User: The target is a DUF3077 domain-containing protein from Pseudomonas, possibly just one domain of it, and the binder is a 90-residue minibinder.

Target sequence: MTKKLVPDPPTSSPVPIAAHDLNHFEMQLNQVYDVLRCATAIAYECADNLQGQPRDLAMGSMHLIGHARKMVHELLDQLQPVVPDTDGLAN

Starting binder: DSNKTIRVGGIEITLDEAKKLKKDAIELFKKAVDAGNDYLAIIAFAFAAIGQLFLIALNSGMTEFTFKNPEVAEKFRKMYKKFLKIVESQ

Modelled complex:
């Protein structure tokens, strides 16, 4: 990557990457988790009220959404227990 | 059947609206991925899945979803209305 004669101006990141950025990211993940929870509830109602292939499709959708929720949950766990990688400035 | 509707958390959703939701959510997902906006991409993915589930339900003759937990119903209503506004503003 070629270096500019003038450094890029600080236009997009006035806040340090520390706890503020981590808290914002955690809020976004919780919102994603909540929308996936709503999608799961909708899929469950489909599966509970349908028969045959439509029920199987709803069950498949519920499984895929559940997998996505597990991935989000794992990311949330990584943020809560350990913040030293993002907080390495204090080291 | 173009005049089918399903009531979801107190919101009446037509077959055409479910088709539009899925289409618009997929389009927004592609834009979010291209922009590197992972947060918006996952929100759009969730609403694409919801649109598909509405289509499955409507095509199967369902007329109403009943959320057992009223907190989930209210959360859905707020997020759905917000998502529609995001899609309309593109």
């Amino acid at each position: 990557m070629t270096k500019k004669l003038v450094p890029d101006p600080p236009t997009s990141s006035p806040v340090p990457i520390a706890a503020h950025d981590l808290n914002h990211f955690e809020m976004q993940l919780n919102q994603v988790y909540d929308v996936l929870r709503c999608a799961t509830a909708i899929a469950y109602e489909c599966a509970d009220n349908l028969q045959g292939q439509p029920r199987d499709l709803a069950m498949g959708s519920m499984h895929l959404i559940g997998h996505a929720r597990k991935m989000v949950h794992e990311l949330l766990d990584q943020l809560q227990p350990v913040v030293p990688d993002t907080d390495g400035l204090a080291n | 059947d173009s005049n089918k509707t399903i009531r979801v958390g107190g919101i009446e959703i037509t077959l055409d609206e479910a088709k539009k939701l899925k289409k618009d959510a997929i389009e927004l997902f592609k834009k979010a991925v291209d922009a590197g906006n992972d947060y918006l991409a996952i929100i759009a993915f969730a609403f694409a899945a919801i649109g598909q589930l509405f289509l499955i339900a409507l095509n199967s003759g369902m007329t109403e979803f009943t959320f057992k937990n009223p907190e989930v119903a209210e959360k859905f209503r707020k997020m759905y209305k917000k998502f529609l506004k995001i899609v309309e503003s593109q």

What does the site look like?

Model: It is almost entirely helical. Nonpolar target residues such as Val32, Val35, Ala39, Ile42 and Cys46 lie alongside polar ones such as Gln31, Asp34 and Glu45. Every structure and binding outcome discussed here is computed rather than measured. Each design is made from, and compared with, the best so far, called the template.

User: Binder Ile50, in helix 2, rests against target Ala39 and Ile42. Is Ile50Tyr likely to hurt the interaction?

Model: Yes, it is predicted to hurt it badly, and the binder cannot be placed reliably on the target. A long aromatic side chain is probably too bulky for this spot. The starting binder remains the template.

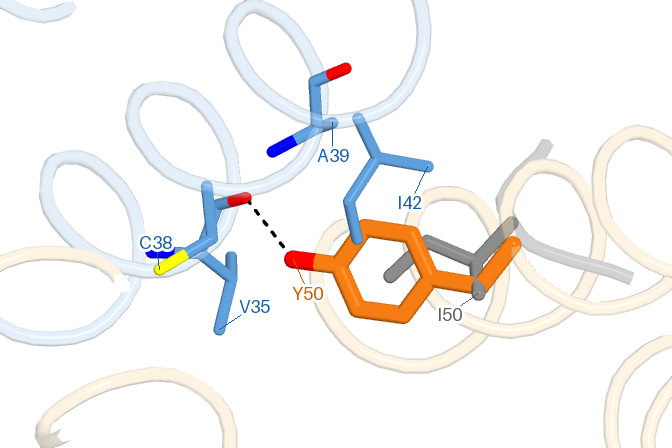
Binder Ile50Tyr, with the old side chain in gray, the new one in orange, and target Val35, Cys38, Ala39 and Ile42 in blue. Dashes in these pictures mark polar contacts in a single prediction; the text follows the consensus of the predictions, so the two can differ.

User: One turn along, binder Leu53 touches target Ile42, Ala43, Cys46 and Ala58. Is Ile50Tyr + Leu53Lys predicted to bind more strongly?

Model: No, it is predicted to bind far more weakly, again without a dependable pose. Burying lysine's charge among nonpolar residues is probably costly, but Ile50Tyr alone already gives a large drop, so the lysine's share is unknown.

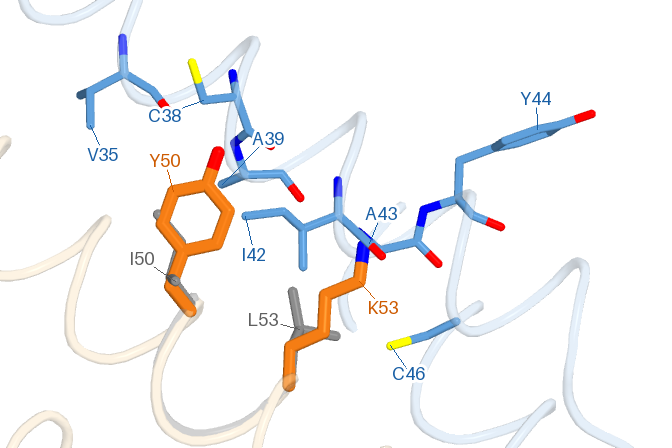
Binder Ile50Tyr + Leu53Lys, overlaid on the template's pose, with target Ala39, Ile42, Ala43 and Cys46.

User: At the same positions, both touching target Ile42, is Ile50Val + Leu53Pro expected to increase affinity?

Model: No, a large decrease is expected, and no convincing complex emerges. Valine may leave a gap, while proline lacks the backbone NH that helical hydrogen bonding needs. Either could contribute.

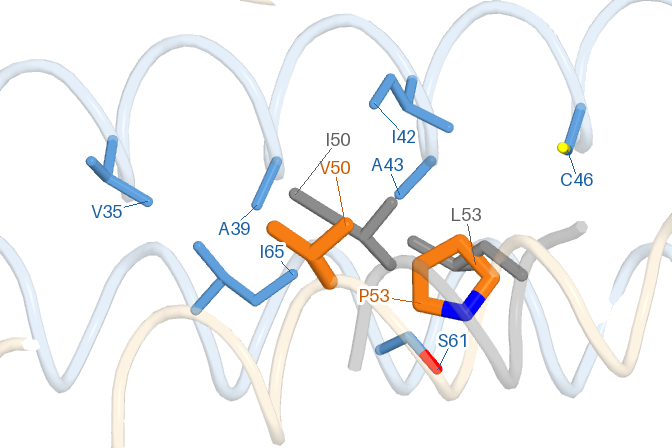
Binder Ile50Val + Leu53Pro beside target Ala39, Ile42, Ala43 and Cys46.

User: Binder Met62, in a loop, lies against target Asn49 and Leu50. Does Leu53Val + Met62His lose affinity?

Model: Yes, much of the predicted affinity is lost, and the pose is too uncertain to read contacts from. Valine has less reach than leucine, and histidine is stiffer and more polar than methionine, so both patches may fit less well.

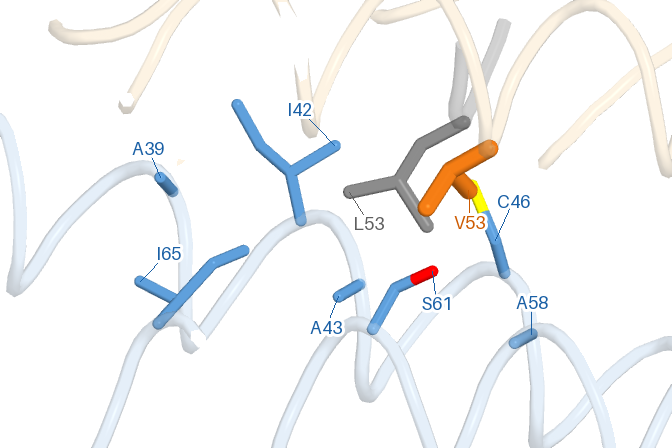
Binder Leu53Val among target Ile42, Ala43, Cys46 and Ala58.

User: With those same patches altered, is binding preserved in Leu53Ile + Met62Thr?

Model: No, predicted binding is reduced, so the template stays. Binder Ile53 gains target Ser61 but loses Ile42, and binder Thr62 keeps only target Leu50. Binder Ala46, Phe65 and Phe67 also lose touch with target Val35, Glu45 and Ala41, respectively. Branching close to the backbone may shift the packing, though neither replacement can be singled out.

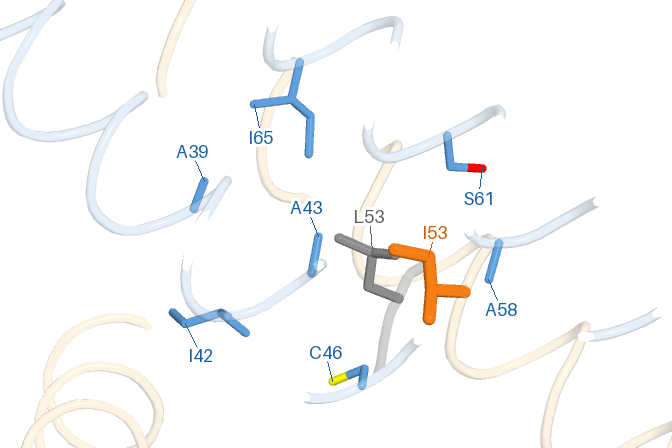
Binder Leu53Ile with target Ile42, Ala43, Cys46, Ala58 and Ser61.

User: The binder's own Ile42, in helix 2, touches target Val32. Does Ile42Leu make it a weaker binder?

Model: No, a stronger one by prediction, and this design becomes the template. Leucine still meets target Val32. Binder Ala46 gains target Leu36, while binder Met79 loses target Cys38. Leucine generally suits helices better than isoleucine, which may help this stretch settle against the target.

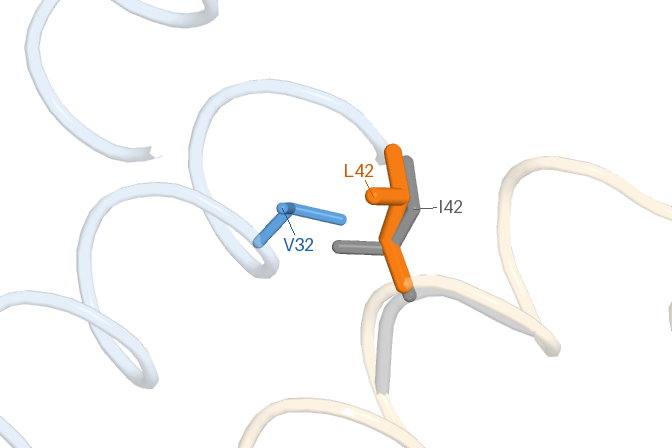
Binder Ile42Leu next to target Val32.

User: Binder Tyr39, early in helix 2, leans on target Gln28 and Val32 and hydrogen-bonds to Gln31. Is Tyr39Asn likely to hurt the interaction?

Model: Yes, the predicted harm is large. Asparagine still touches target Gln28 and Val32, with its hydrogen bond now going to Gln28, and binder Phe45 loses target Leu36. Asparagine's poor helix-forming tendency may matter, since these modest contact changes hardly explain such a drop.

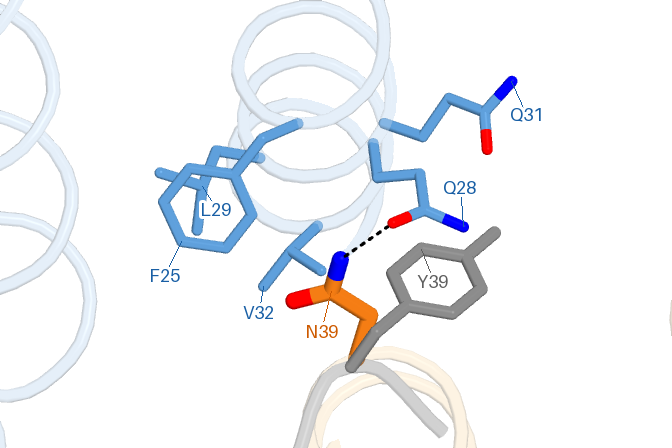
Binder Tyr39Asn near target Gln28, Gln31 and Val32.

User: In helix 2, binder Ala46 meets target Val35 and Leu36, and binder Ala49 meets target Ile65. Is Ala46Leu + Ala49Gly predicted to bind more strongly?

Model: No, modelled binding is far weaker. Leucine keeps the same partners, but glycine makes no lasting contact. Binder Phe45 loses target Leu36 and binder Leu53 loses target Ala58, although binder Tyr39 and Met79 gain packing against target Gln31 and Cys38, respectively. Leucine may crowd a close approach, glycine may loosen the helix, or both.

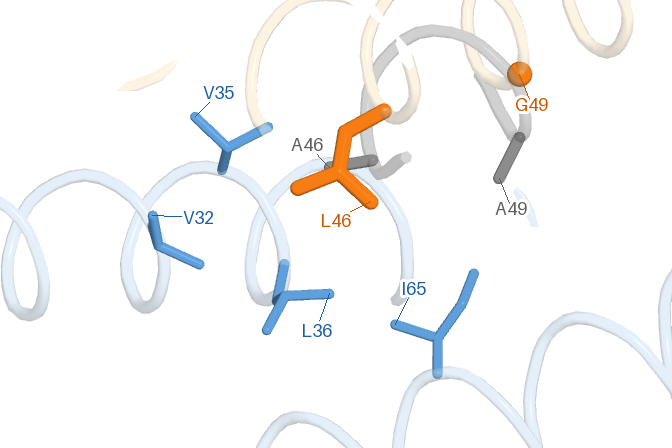
Binder Ala46Leu + Ala49Gly with target Val32, Val35, Leu36 and Ile65.

User: Binder Ser60, late in helix 2, touches target Leu50, and binder Tyr39 still bonds to target Gln31. Is Tyr39Ser + Ser60Tyr expected to increase affinity?

Model: No, little change is expected, and the template is kept. Binder Ser39 touches and hydrogen-bonds to target Gln28 but gives up Gln31 and Val32, while binder Tyr60 spans target Leu50 and Pro54. A loss and a gain may cancel, or both replacements may be nearly neutral.

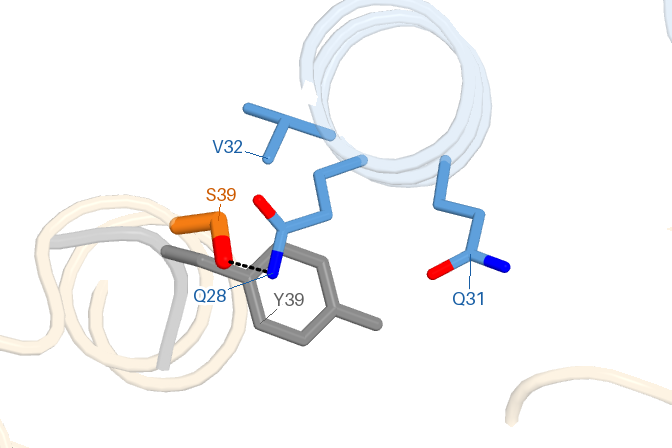
Binder Tyr39Ser beside target Gln28, Gln31 and Val32.

User: Binder Phe67, in a loop, contacts target Ala41 and Ile42, and binder Met79, in helix 3, contacts target Asp34 and Val35. Does Phe67Leu + Met79Tyr lose affinity?

Model: No, it gains predicted affinity, and both replacements join Ile42Leu in the template. Each new side chain keeps the old partners, and binder Tyr79 adds a hydrogen bond to target Asp34. A ring tipped with a hydroxyl plausibly suits this boundary between nonpolar and charged surface, but the leucine may contribute too.

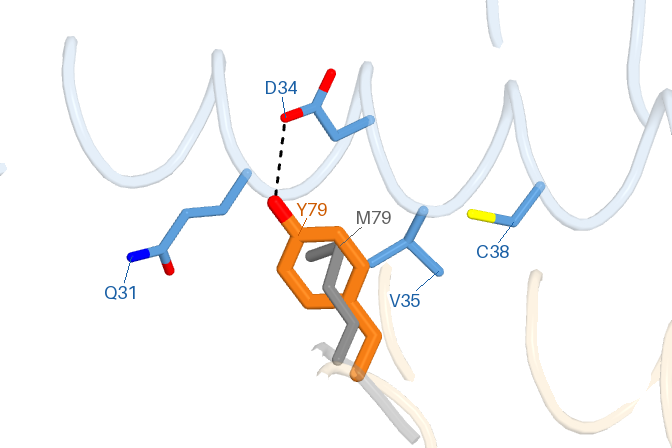
Binder Met79Tyr with target Gln31, Asp34, Val35 and Cys38.

User: Returning to binder Tyr39, against target Gln28, Gln31 and Val32, is binding preserved in Tyr39Gln?

Model: Yes, it is essentially preserved in the prediction, and the template keeps tyrosine. Glutamine lies against target Phe25, Gln28 and Val32 without the bond to Gln31, and binder Ile43 loses target Val35. Neither the ring nor that bond seems essential.

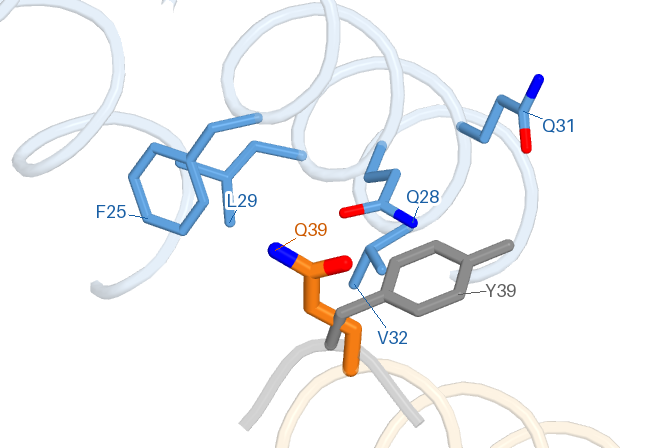
Binder Tyr39Gln near target Phe25, Gln28, Gln31 and Val32.

User: Binder Ile43, in helix 2, sits on target Val32 and Val35. Does Ile43Phe make the binder weaker?

Model: No, computed binding is about unchanged, and isoleucine stays. Phenylalanine touches only target Val35, so its broader surface may make up for the lost contact.

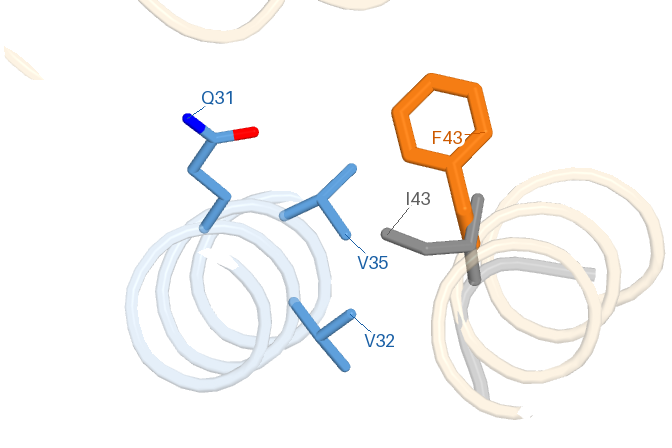
Binder Ile43Phe beside target Gln31, Val32 and Val35.

User: Binder Leu53 still nestles among target Ile42, Ala43, Cys46 and Ala58. Is Leu53Met likely to hurt the interaction?

Model: No, the interaction is predicted to stay about the same, so leucine is retained. Methionine keeps all those partners and also reaches target Ser61. Being flexible, nonpolar and comfortable in a helix, it probably fills the space much as leucine does.

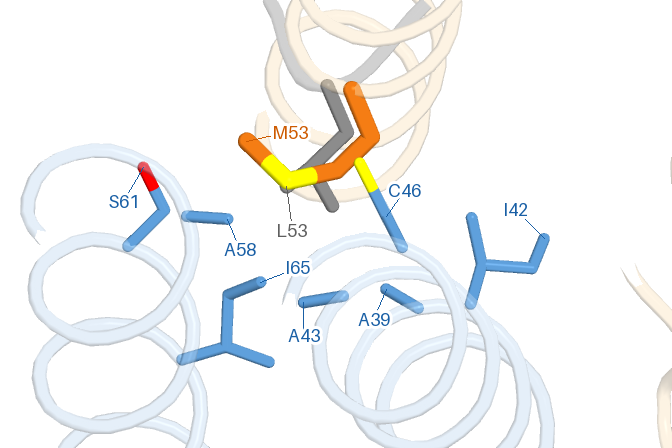
Binder Leu53Met among target Ile42, Ala43, Cys46, Ala58 and Ser61.

User: Binder Asp38, in helix 2, has no consistent target contact, while binder Phe65, in a loop, touches target Ile42, Glu45 and Cys46. Is Asp38Val + Phe65Ile predicted to bind more strongly?

Model: Yes, stronger binding is predicted, and both replacements enter the template. Binder Val38 likewise has no regular partner, binder Ile65 keeps the ring's contacts, and binder Lys68 gains a salt bridge to target Glu45. The smaller loop residue may let those charges meet, though an indirect effect of the valine cannot be excluded.

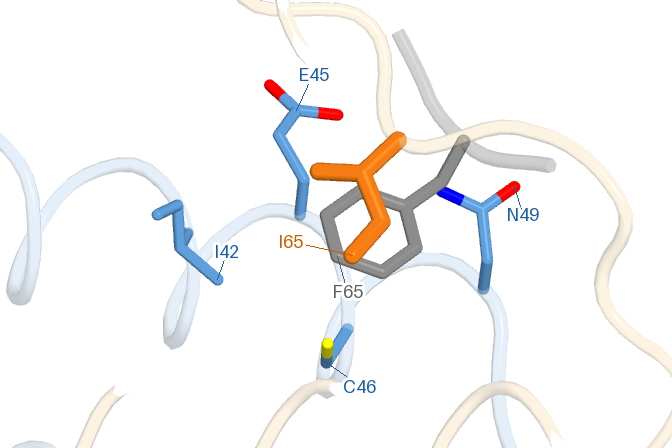
Binder Phe65Ile with target Ile42, Glu45, Cys46 and Asn49.

User: In this template, binder Leu53 touches target Ile42, Ala43, Cys46, Ala58 and Ser61. Is Leu53Pro expected to increase affinity?

Model: No, a decrease is expected. Proline holds only target Ile42 and Ala43, and binder Ile65 loses target Cys46. The short ring probably underfills the pocket and strains helix 2.

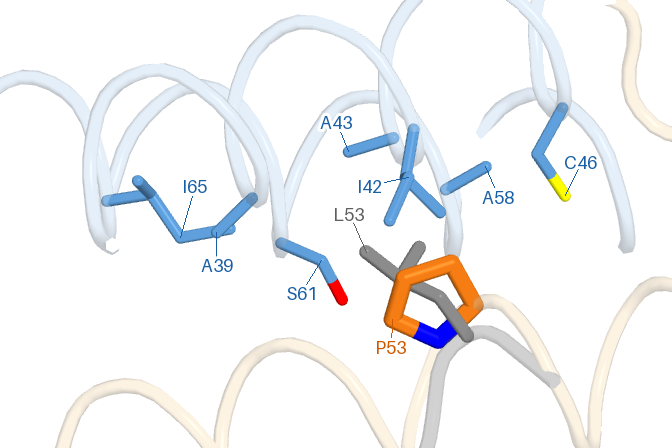
Binder Leu53Pro near target Ile42, Ala43, Cys46, Ala58 and Ser61.

User: Binder Thr66, in a loop, only grazes target Glu45. Binder Lys75, in helix 3, lies against target Asp34 and forms a salt bridge with it, close to the target's positive Arg37. Does Thr66Arg + Lys75Asn lose affinity?

Model: No, predicted affinity is roughly preserved, and the template is unchanged. Binder Arg66 just brushes target Glu45, and binder Asn75 scarcely reaches target Cys38. Losing the salt bridge may be offset by relieving repulsion from target Arg37.

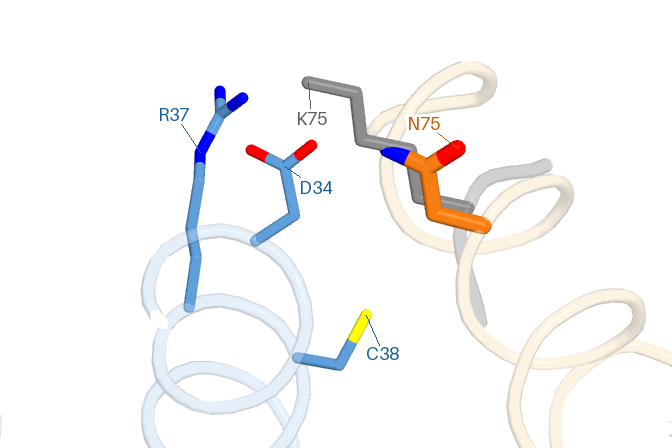
Binder Lys75Asn beside target Asp34, Arg37 and Cys38.

User: Which design is best overall?

Model: The one carrying Asp38Val + Ile42Leu + Phe65Ile + Phe67Leu + Met79Tyr. It is predicted to bind far better than the starting binder, with a confidently modelled interface.

Final binder: DSNKTIRVGGIEITLDEAKKLKKDAIELFKKAVDAGNVYLALIAFAFAAIGQLFLIALNSGMTEITLKNPEVAEKFRKYYKKFLKIVESQ

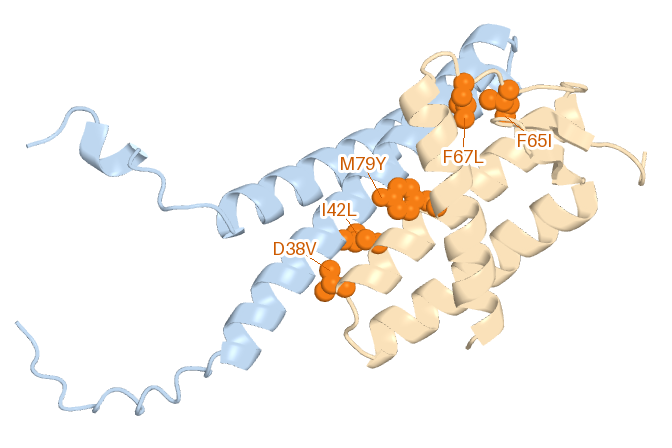
The whole final complex, with the target in pale blue, the binder in pale orange, and side chains that differ from the start as orange spheres.

User: What does this target want from a binder?

Model: The predictions favor a nonpolar face on binder helix 2. At its center are Ile50 and either leucine or methionine at position 53, covering the target surface around Ile42. Leucine is preferred to isoleucine at binder position 42, and the small Ala46 and Ala49 are best kept as a pair. Binder position 43 accepts isoleucine or phenylalanine, and position 39 accepts tyrosine or glutamine.

Around that face, they favor aliphatic Ile65 and Leu67 in the binder's loop, binder Lys68 paired with target Glu45, and binder Tyr79 bonded to target Asp34, although these features arise from paired replacements.

They disfavor tyrosine at binder position 50, proline at 53, asparagine at 39, and Ala46Leu + Ala49Gly. Lysine, valine and isoleucine at position 53 also look risky, though each appears only alongside another replacement.